Client: The target is the polymerase beta nucleotidyltransferase domain-containing protein from Oligella.

Target sequence: MRPSEALAKHNQDVKNIFSKYPLIKNPKVFGSVSRGEDTEESDIDFLIQAERGVTLFMVSRLKNELSELLGIDVDIVTENQLPPKHKNEIIETAISL

Starting nanobody sequence: EVQLVESGGGVVQPGRSLRLSCAASGFTLSSYSTHWVRQAPGKGLEWIGNINYDGLTFYNPSLKSLVTISRDDSTNTLYLQMNSLRAEDTAIYYCARRITPYSKYDSPFENLYWGKGTLVTVSS

Predicted complex (target, then binder):
């Protein structure tokens, strides 16, 4: 099962997990998964806005919960962590959950 | 040889609908991901959406209610239906085929075969 298919199948469960982290805002998907151009070997890449008070522990826990649910490697990236090359294009083309 | 030829552009009044076509040759649309992208005068590229080998479509959220992408596999033709056209929809419209995957930190407009484009002008 491709990651894009797994994400669609578990959409509500993904939203429920994100809801446990009120300081982590506006979750989006970027990269090949956001356009269904992924393969069975692809990761899922989430883009988030972290409010003041978000810790690395919170992000690590969120990552682990999502990976366990989906059975797929997950990465959690804040907008500030995006490399400056292509940053605006990535933000503008990312897809909301 | 891979070729993508857009057609159906022209001058159209605001509020009207327009369907663009993209005739593909040298490959089968049902084997690749193909995209519609536009560029308004003086602006950068704007991704409209894509249709994948399995027929699933993905859209730019800001345009999703205004556009529909479809494909006719028997004629190997990609379509873009645009509704309720506005002056800001004036642009050159391209179809493009994915060549190879791109890195998540690279531009999503990399590694595409581009069509020649068709001009749509929305004007009274």
């Amino acid at each position: 099962m491709r990651p894009s298919e797994a994400l669609a199948k578990h959409n509500q469960d993904v939203k429920n997990i994100f809801s446990k982290y009120p300081l982590i805002k506006n979750p989006k998907v970027f990269g090949s998964v956001s356009r269904g151009e992924d393969t069975e070997e692809s990761d899922i890449d989430f883009l988030i806005q972290a409010e003041r008070g978000v810790t690395l522990f919170m992000v690590s826990r969120l990552k682990n919960e999502l990976s366990e649910l989906l059975g797929i490697d997950v990465d959690i990236v804040t907008e500030n962590q995006l490399p400056p090359k292509h940053k605006n294009e990535i933000i503008e083309t990312a897809i909301s959950l | 040889e891979v070729q993508l030829v857009e057609s159906g552009g022209g001058v159209v009044q605001p509020g009207r609908s327009l369907r663009l076509s993209c005739a593909a040759s040298g490959f089968t649309l049902s084997s690749y991901s193909t995209h519609w992208v536009r560029q308004a005068p003086g602006k950068g590229l704007e991704w409209i959406g894509n249709i994948n080998y399995d027929g699933l479509t993905f859209y730019n959220p800001s345009l999703k209610s205004l556009v529909t992408i479809s494909r006719d596999d028997s004629t190997n033709t990609l379509y873009l239906q645009m509704n309720s056209l506005r002056a800001e929809d004036t642009a050159i419209y391209y179809c493009a085929r994915r060549i190879t995957p791109y890195s998540k930190y690279d531009s999503p407009f990399e590694n595409l075969y581009w069509g020649k484009g068709t001009l749509v002008t929305v004007s009274s």

Consultant: Every structure and every effect on binding discussed here comes from computation, not from measurement.

Client: Numbering each chain sequentially, what does Y105Q in the binder's CDR3 do?

Consultant: It is predicted to destabilize the complex relative to the starting design. Tyr105 rests against the target's Leu82 and Pro83, a nonpolar patch that suits a broad ring. The mutant cannot be placed on the target with confidence, so it is only an inference that polar glutamine covers this patch poorly.

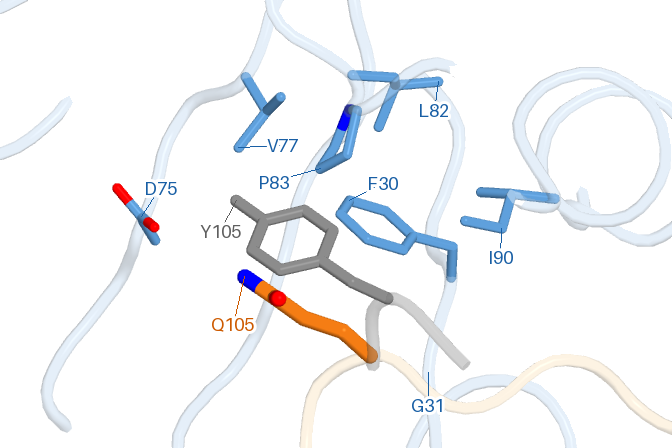
Y105Q is overlaid on the earlier pose, with the old side chain in gray, the new one in orange, and target residues including Phe30, Leu82 and Pro83 in blue. Here and below, any dashes link polar atoms that lie close in one sampled model; a bond that most other predictions lack is treated as absent in the text.

Client: What about S33D, in CDR1?

Consultant: That mutation is predicted to destabilize the complex greatly. The binder's Ser33 lies against the target's Glu37 and hydrogen-bonds to it. No reliable pose emerges for the mutant, but aspartate would replace a hydrogen-bond donor with a negative charge beside another negative charge, which probably explains the loss.

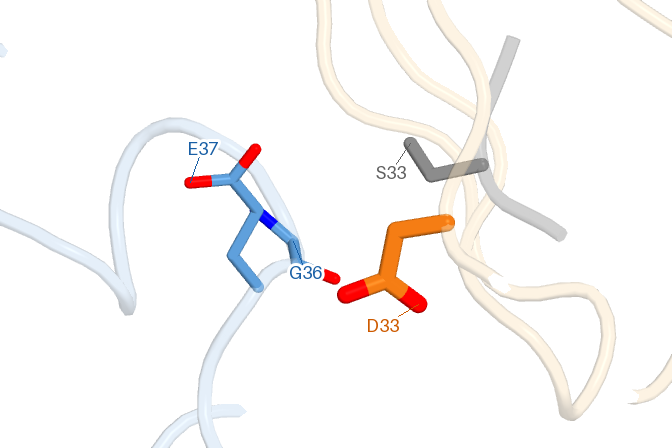
S33D is shown with the target's Gly36 and Glu37.

Client: How does K104Y in CDR3 fare?

Consultant: The prediction is a less stable complex. Lys104 forms salt bridges with the target's Asp45 and Asp75 and also leans on its Phe30. Tyrosine might suit that aromatic neighbor, but it has no positive charge to offer the acids. Where it would actually sit is uncertain.

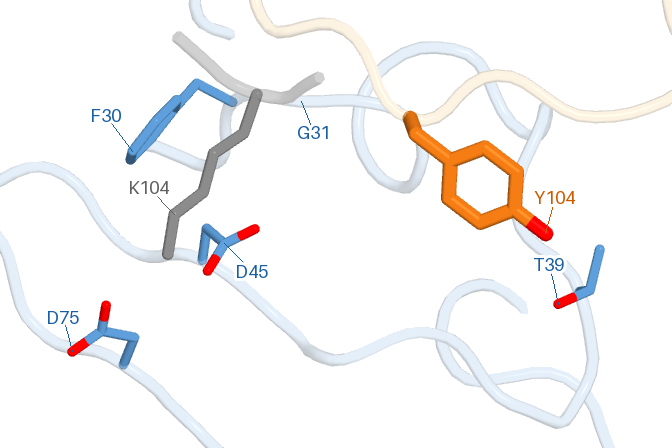
K104Y is laid onto the earlier pose near the target's Phe30, Asp45 and Asp75.

Client: And S107V, further along that loop?

Consultant: A large destabilization is predicted. Ser107 sits against the target's His86 and hydrogen-bonds to its Glu89. Valine has no hydroxyl for that bond and brings a branched, nonpolar group to a polar spot. Either could matter, though the mutant has no dependable pose to confirm it.

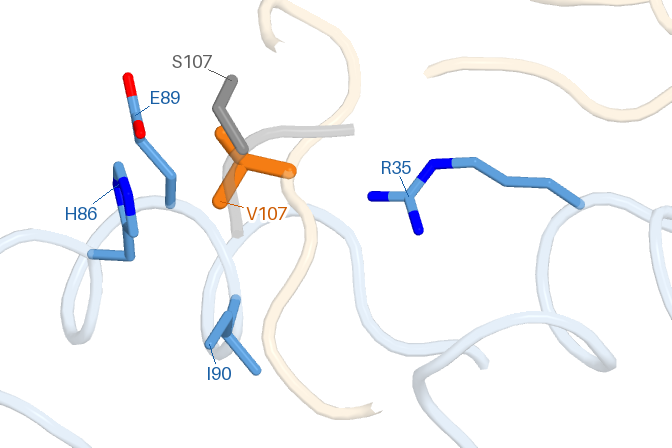
S107V appears with the target's His86, Glu89 and Ile90.

Client: What happens next door, with D106Y?

Consultant: It is predicted to destabilize the complex severely. The binder's Asp106 only grazes the target's His86 and Ile90, and the mutant's placement is unresolved, so the contacts do not explain this. Aspartate may help shape CDR3, or tyrosine may be too bulky here.

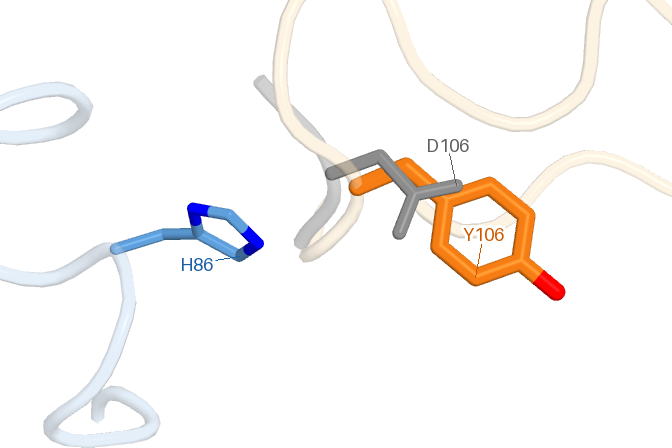
D106Y is drawn beside the target's His86.

Client: What does S107Y do?

Consultant: This mutation is predicted to destabilize the complex, though less than valine does. Tyrosine keeps a hydroxyl but holds it much farther from the backbone, so it probably cannot reproduce serine's bond to the target's Glu89. No trustworthy pose shows why it costs less, but size alone cannot be the rule.

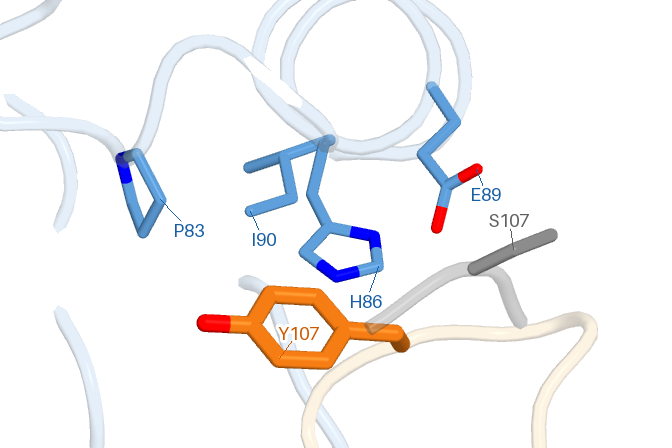
S107Y is shown among the target's Pro83, His86, Glu89 and Ile90.

Client: And S107K at the same position?

Consultant: The complex is predicted to be far less stable. Lysine could in principle pair with the target's Glu89, yet no convincing bound arrangement appears. I infer that a short hydroxyl fits between the target's His86 and Glu89 in a way that a long, charged chain does not.

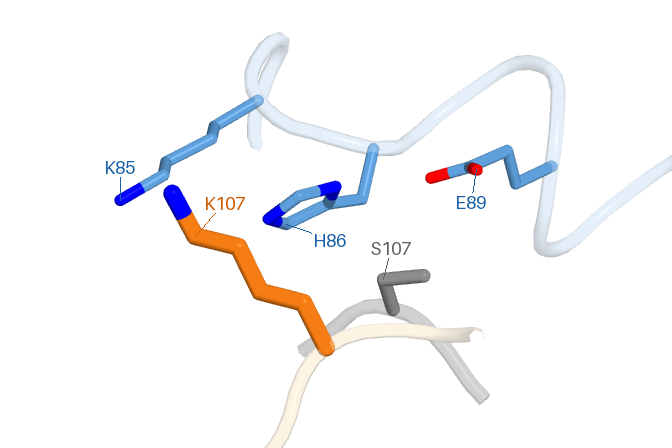
S107K is superimposed on the earlier pose with the target's Lys85, His86 and Glu89.

Client: Moving to CDR2, what is the effect of N50D?

Consultant: It is predicted to destabilize the complex strongly. Asn50 hydrogen-bonds to the backbone of the target's Arg35. Aspartate has nearly the same shape, but it lacks the amide donor and would bring a negative charge near the target's Glu37. That is chemical reasoning, since the mutant's pose is uncertain.

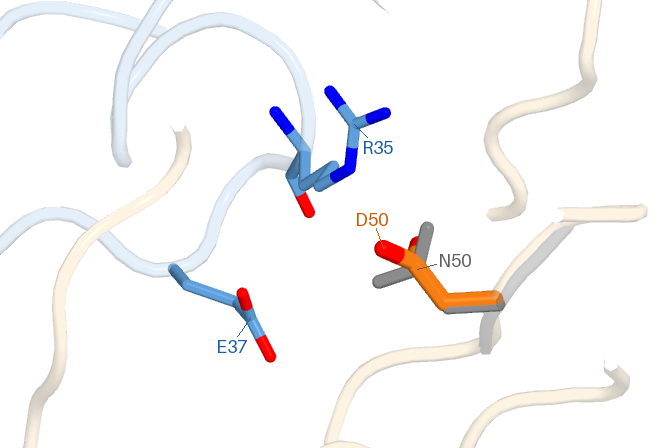
N50D is laid onto the earlier pose beside the target's Arg35 and Glu37.

Client: Back in CDR3, how does Y105I do?

Consultant: Destabilization is predicted. Isoleucine is hydrophobic, like the target's Leu82 and Pro83 that tyrosine touches, but the mutant has no well-defined pose. Taken with glutamine, this suggests that the patch needs the shape or reach of a ring as well as nonpolar character.

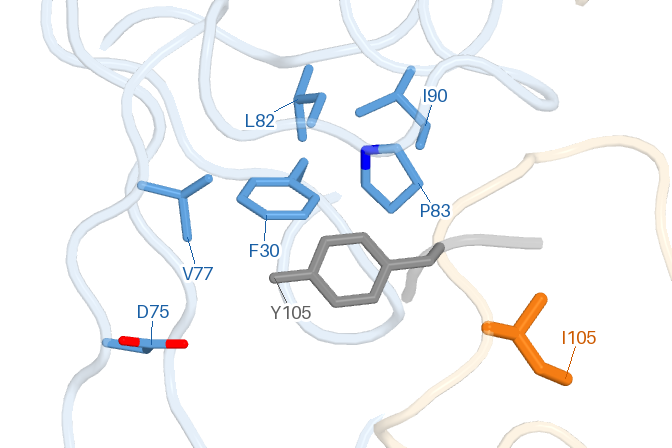
Y105I is overlaid on the earlier pose among the target's Phe30, Val77, Leu82 and Pro83.

Client: What about K104L?

Consultant: It is also predicted to destabilize the complex. Leucine could mimic lysine's hydrocarbon stretch against the target's Phe30, but not its salt bridges to Asp45 and Asp75. Its placement is unclear, but with both uncharged replacements losing ground, the positive charge looks important.

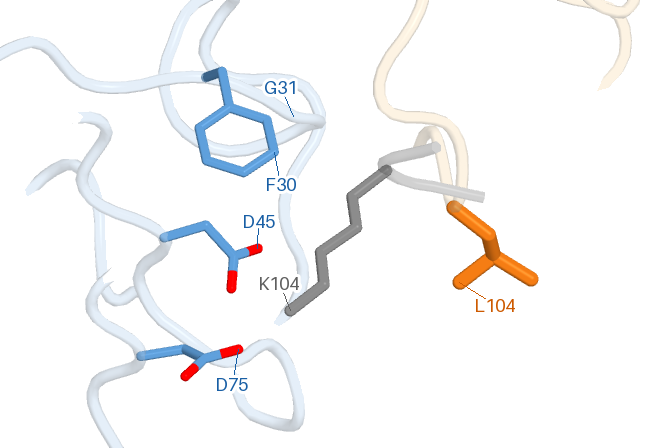
K104L is set on the earlier pose with the target's Phe30, Asp45 and Asp75.

Client: What does D54E in CDR2 do?

Consultant: It is predicted to stabilize the complex, and this mutant replaces the starting design as the running best. Like aspartate, Glu54 forms a salt bridge with the target's Arg2 while lying near the like-charged Glu5. The new contact is next door, where the binder's Tyr53 gains a hydrogen bond to the backbone of the target's Asp38. The longer side chain may let the loop settle while keeping its charge pairing.

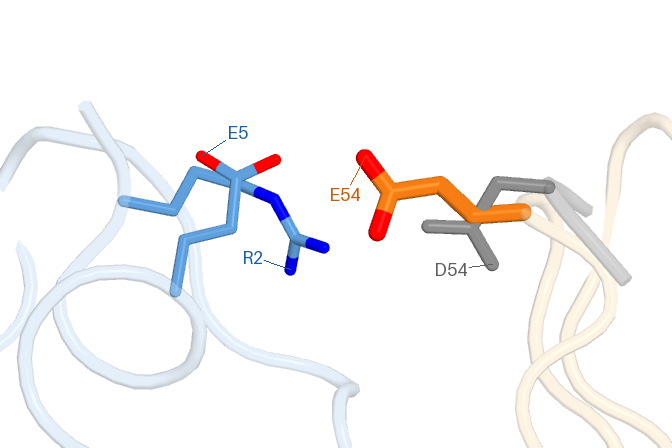
D54E is shown with the target's Arg2 and Glu5.

Client: With D54E carried forward, what comes of Y102P in CDR3?

Consultant: It is predicted to stabilize the complex greatly, making D54E+Y102P the running best. Tyr102 only brushes the target's Gly31, Ser32, Arg35 and Glu37, and proline keeps just a faint contact with Arg35. The binder's Pro101 now settles against the target's Glu37.

There are apparent costs too. The binder's Arg98 comes near the like-charged target Arg35, its Trp47 and Pro61 leave the target's Ile95, and its Tyr53 loses the bond to Asp38. These contacts do not account for so large a gain. Proline restricts the backbone, so it may hold CDR3 in a shape that fits.

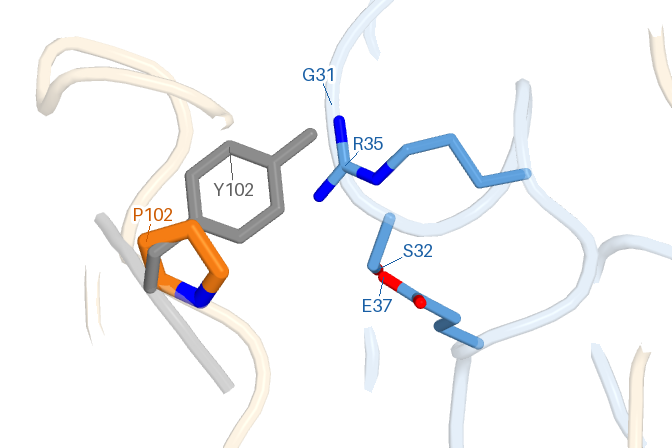
Y102P appears with the target's Gly31, Ser32, Arg35 and Glu37.

Client: On that background, what about S103G?

Consultant: Predicted stability is essentially unchanged, so the running best keeps Ser103. Neither serine nor glycine makes a lasting target contact at this CDR3 position. The binder's Tyr53 regains its bond to the backbone of the target's Asp38 without a clear benefit, which cautions against crediting that bond for the effect of D54E.

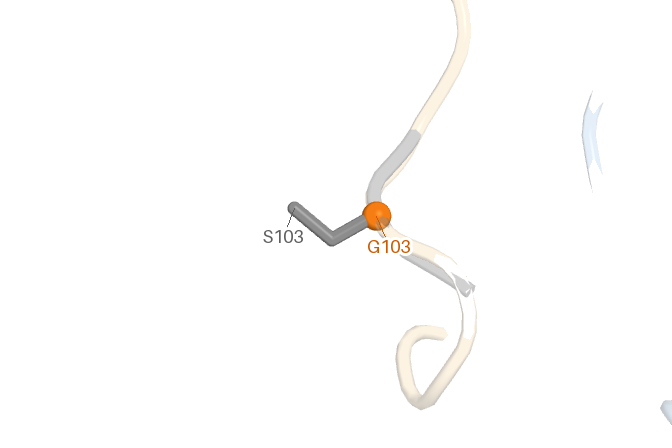
S103G is shown with no target residue near enough to draw.

Client: What does Y105Q do when made on the running best?

Consultant: Here it is predicted to destabilize the complex greatly. In the running best, Tyr105 lies against the target's Phe30, Leu82 and Pro83. Glutamine gives up that patch and the pose shifts, with its backbone now hydrogen-bonding to the target's Arg35 and to the backbone of Ser32.

The binder's Tyr53 loses its bond to the target's Arg2, and its Arg98 and Pro101 no longer press against Glu37. Its Pro61 reaches the target's Thr93, while its Asp106 meets Phe30 but also nears the like-charged Asp45. The new contacts apparently cannot replace a ring that helps position the whole binder.

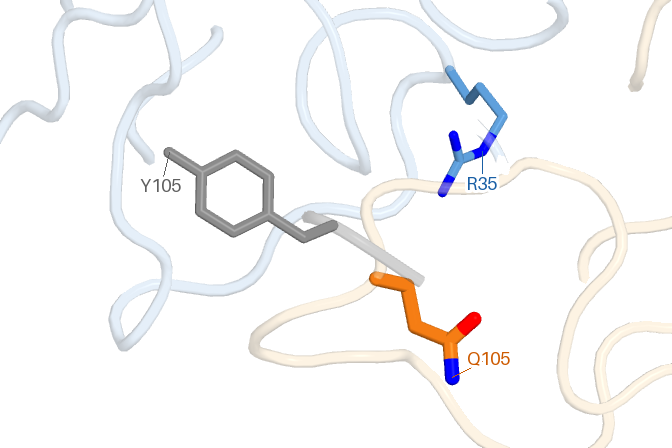
Y105Q is shown near the target's Arg35, with the old binder laid onto the new pose.

Client: How does S107G fare?

Consultant: A large loss of stability is predicted, with no credible pose for the mutant. Glycine removes the side chain that touches the target's His86 and bonds to Glu89, and it loosens the backbone. Since smaller and larger replacements both do worse, serine's short hydroxyl seems to be what counts.

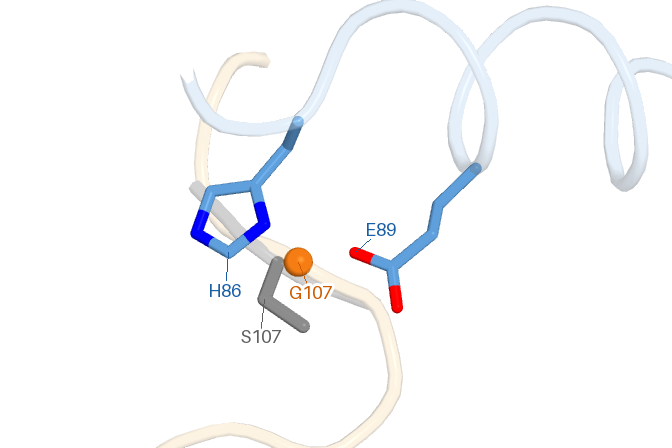
S107G is drawn with the target's His86 and Glu89.

Client: And T100G, earlier in CDR3?

Consultant: This mutation is predicted to destabilize the complex sharply. The binder's Thr100 has no persistent contact with the target, and the mutant cannot be positioned reliably, so contacts offer no explanation. Exchanging a branched residue for flexible glycine may cost the loop its shape.

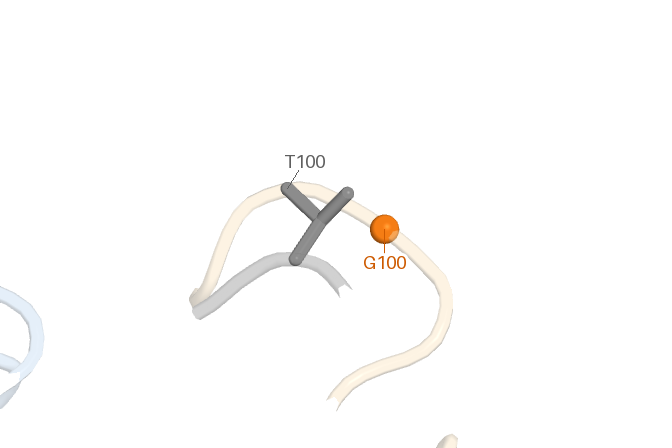
T100G is shown without target residues, as none lies close enough.

Client: What is the outcome for Y105P?

Consultant: The complex is predicted to be much less stable. Proline keeps contact with the target's Pro83 and reaches His86, but leaves Phe30 and Leu82. The binder's Lys104 gains a salt bridge to the target's Asp43 yet stops resting on Phe30 and Asp45, and its Pro101 loses Glu37. New contacts from the binder's Pro61 to Thr93 and its Asp106 to Gly31 do not compensate. Proline probably covers too little of the patch and disturbs its neighbors.

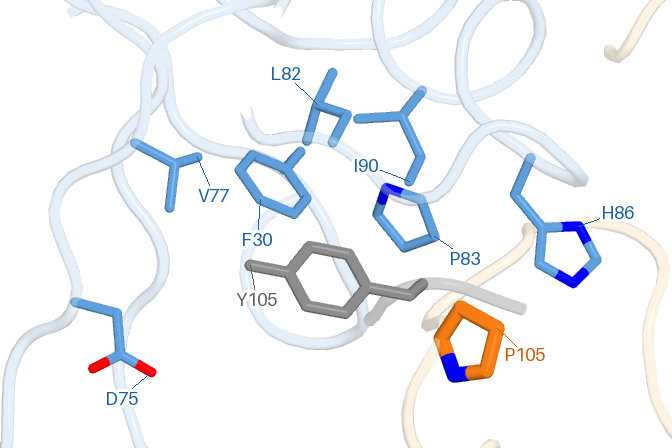
Y105P appears among the target's Phe30, Leu82, Pro83 and His86.

Client: And Y105F?

Consultant: It is predicted to leave the complex about as stable as before, so the running best keeps tyrosine. Phenylalanine still lies against the target's Leu82 and Pro83, and touches Val77 in place of Phe30. Set beside glutamine, isoleucine and proline, this suggests that the aromatic ring matters and the hydroxyl is dispensable.

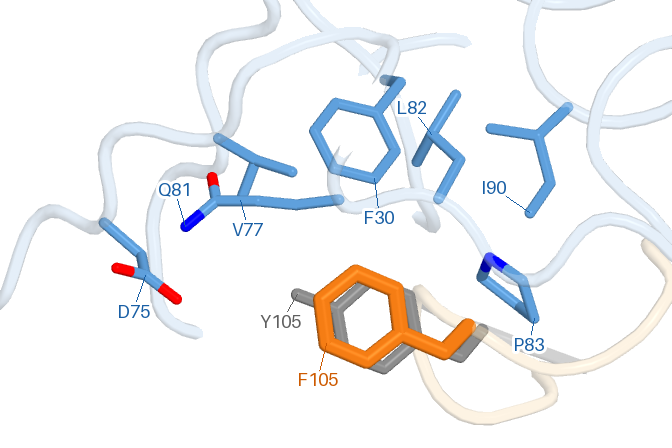
Y105F is shown with the target's Phe30, Val77, Leu82 and Pro83.

Client: Which design comes out best overall?

Consultant: The D54E+Y102P mutant, whose complex is predicted to be far more stable than the starting one, although confidence in its modelled interface is only moderate.

Final sequence: EVQLVESGGGVVQPGRSLRLSCAASGFTLSSYSTHWVRQAPGKGLEWIGNINYEGLTFYNPSLKSLVTISRDDSTNTLYLQMNSLRAEDTAIYYCARRITPPSKYDSPFENLYWGKGTLVTVSS

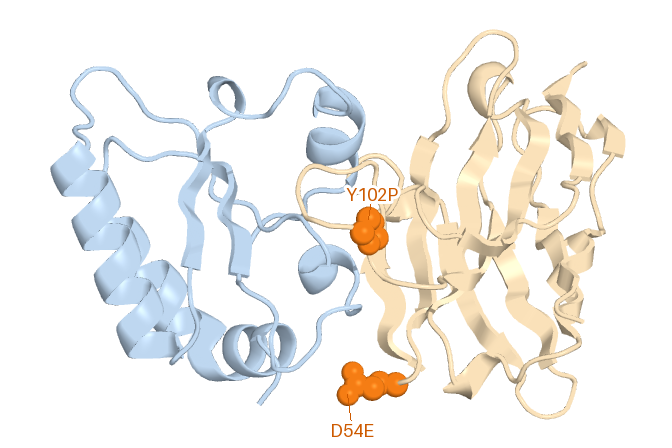
The whole final complex is shown with the target in pale blue, the binder in pale orange, and the side chains changed by D54E+Y102P as orange spheres.

Client: So what does this target want from a binder?

Consultant: The predictions favor hydrogen-bond donors and positive charge around the target's Glu37, supplied by the binder's Ser33, His35 and Arg98. Beside them, the binder's Asn50 and Asn52 bond to the target backbone at Arg35 and Gly36, while its Trp47 and Phe58 cover that stretch. Of these, only positions 33 and 50 are probed by mutation, and both disfavor aspartate.

Elsewhere on the binder, the predictions favor glutamate at 54 for the target's Arg2, lysine at 104 for Asp45 and Asp75, an aromatic ring at 105 for Leu82 and Pro83, and serine at 107 for His86 and Glu89. They also favor Thr100, Pro102 and Asp106 in CDR3, which make little contact and may instead support the loop's shape.

They argue against acids near the target's Glu37, uncharged residues at binder position 104, nonaromatic ones at 105, tyrosine at 106, glycine at 100, and replacing the short hydroxyl at 107.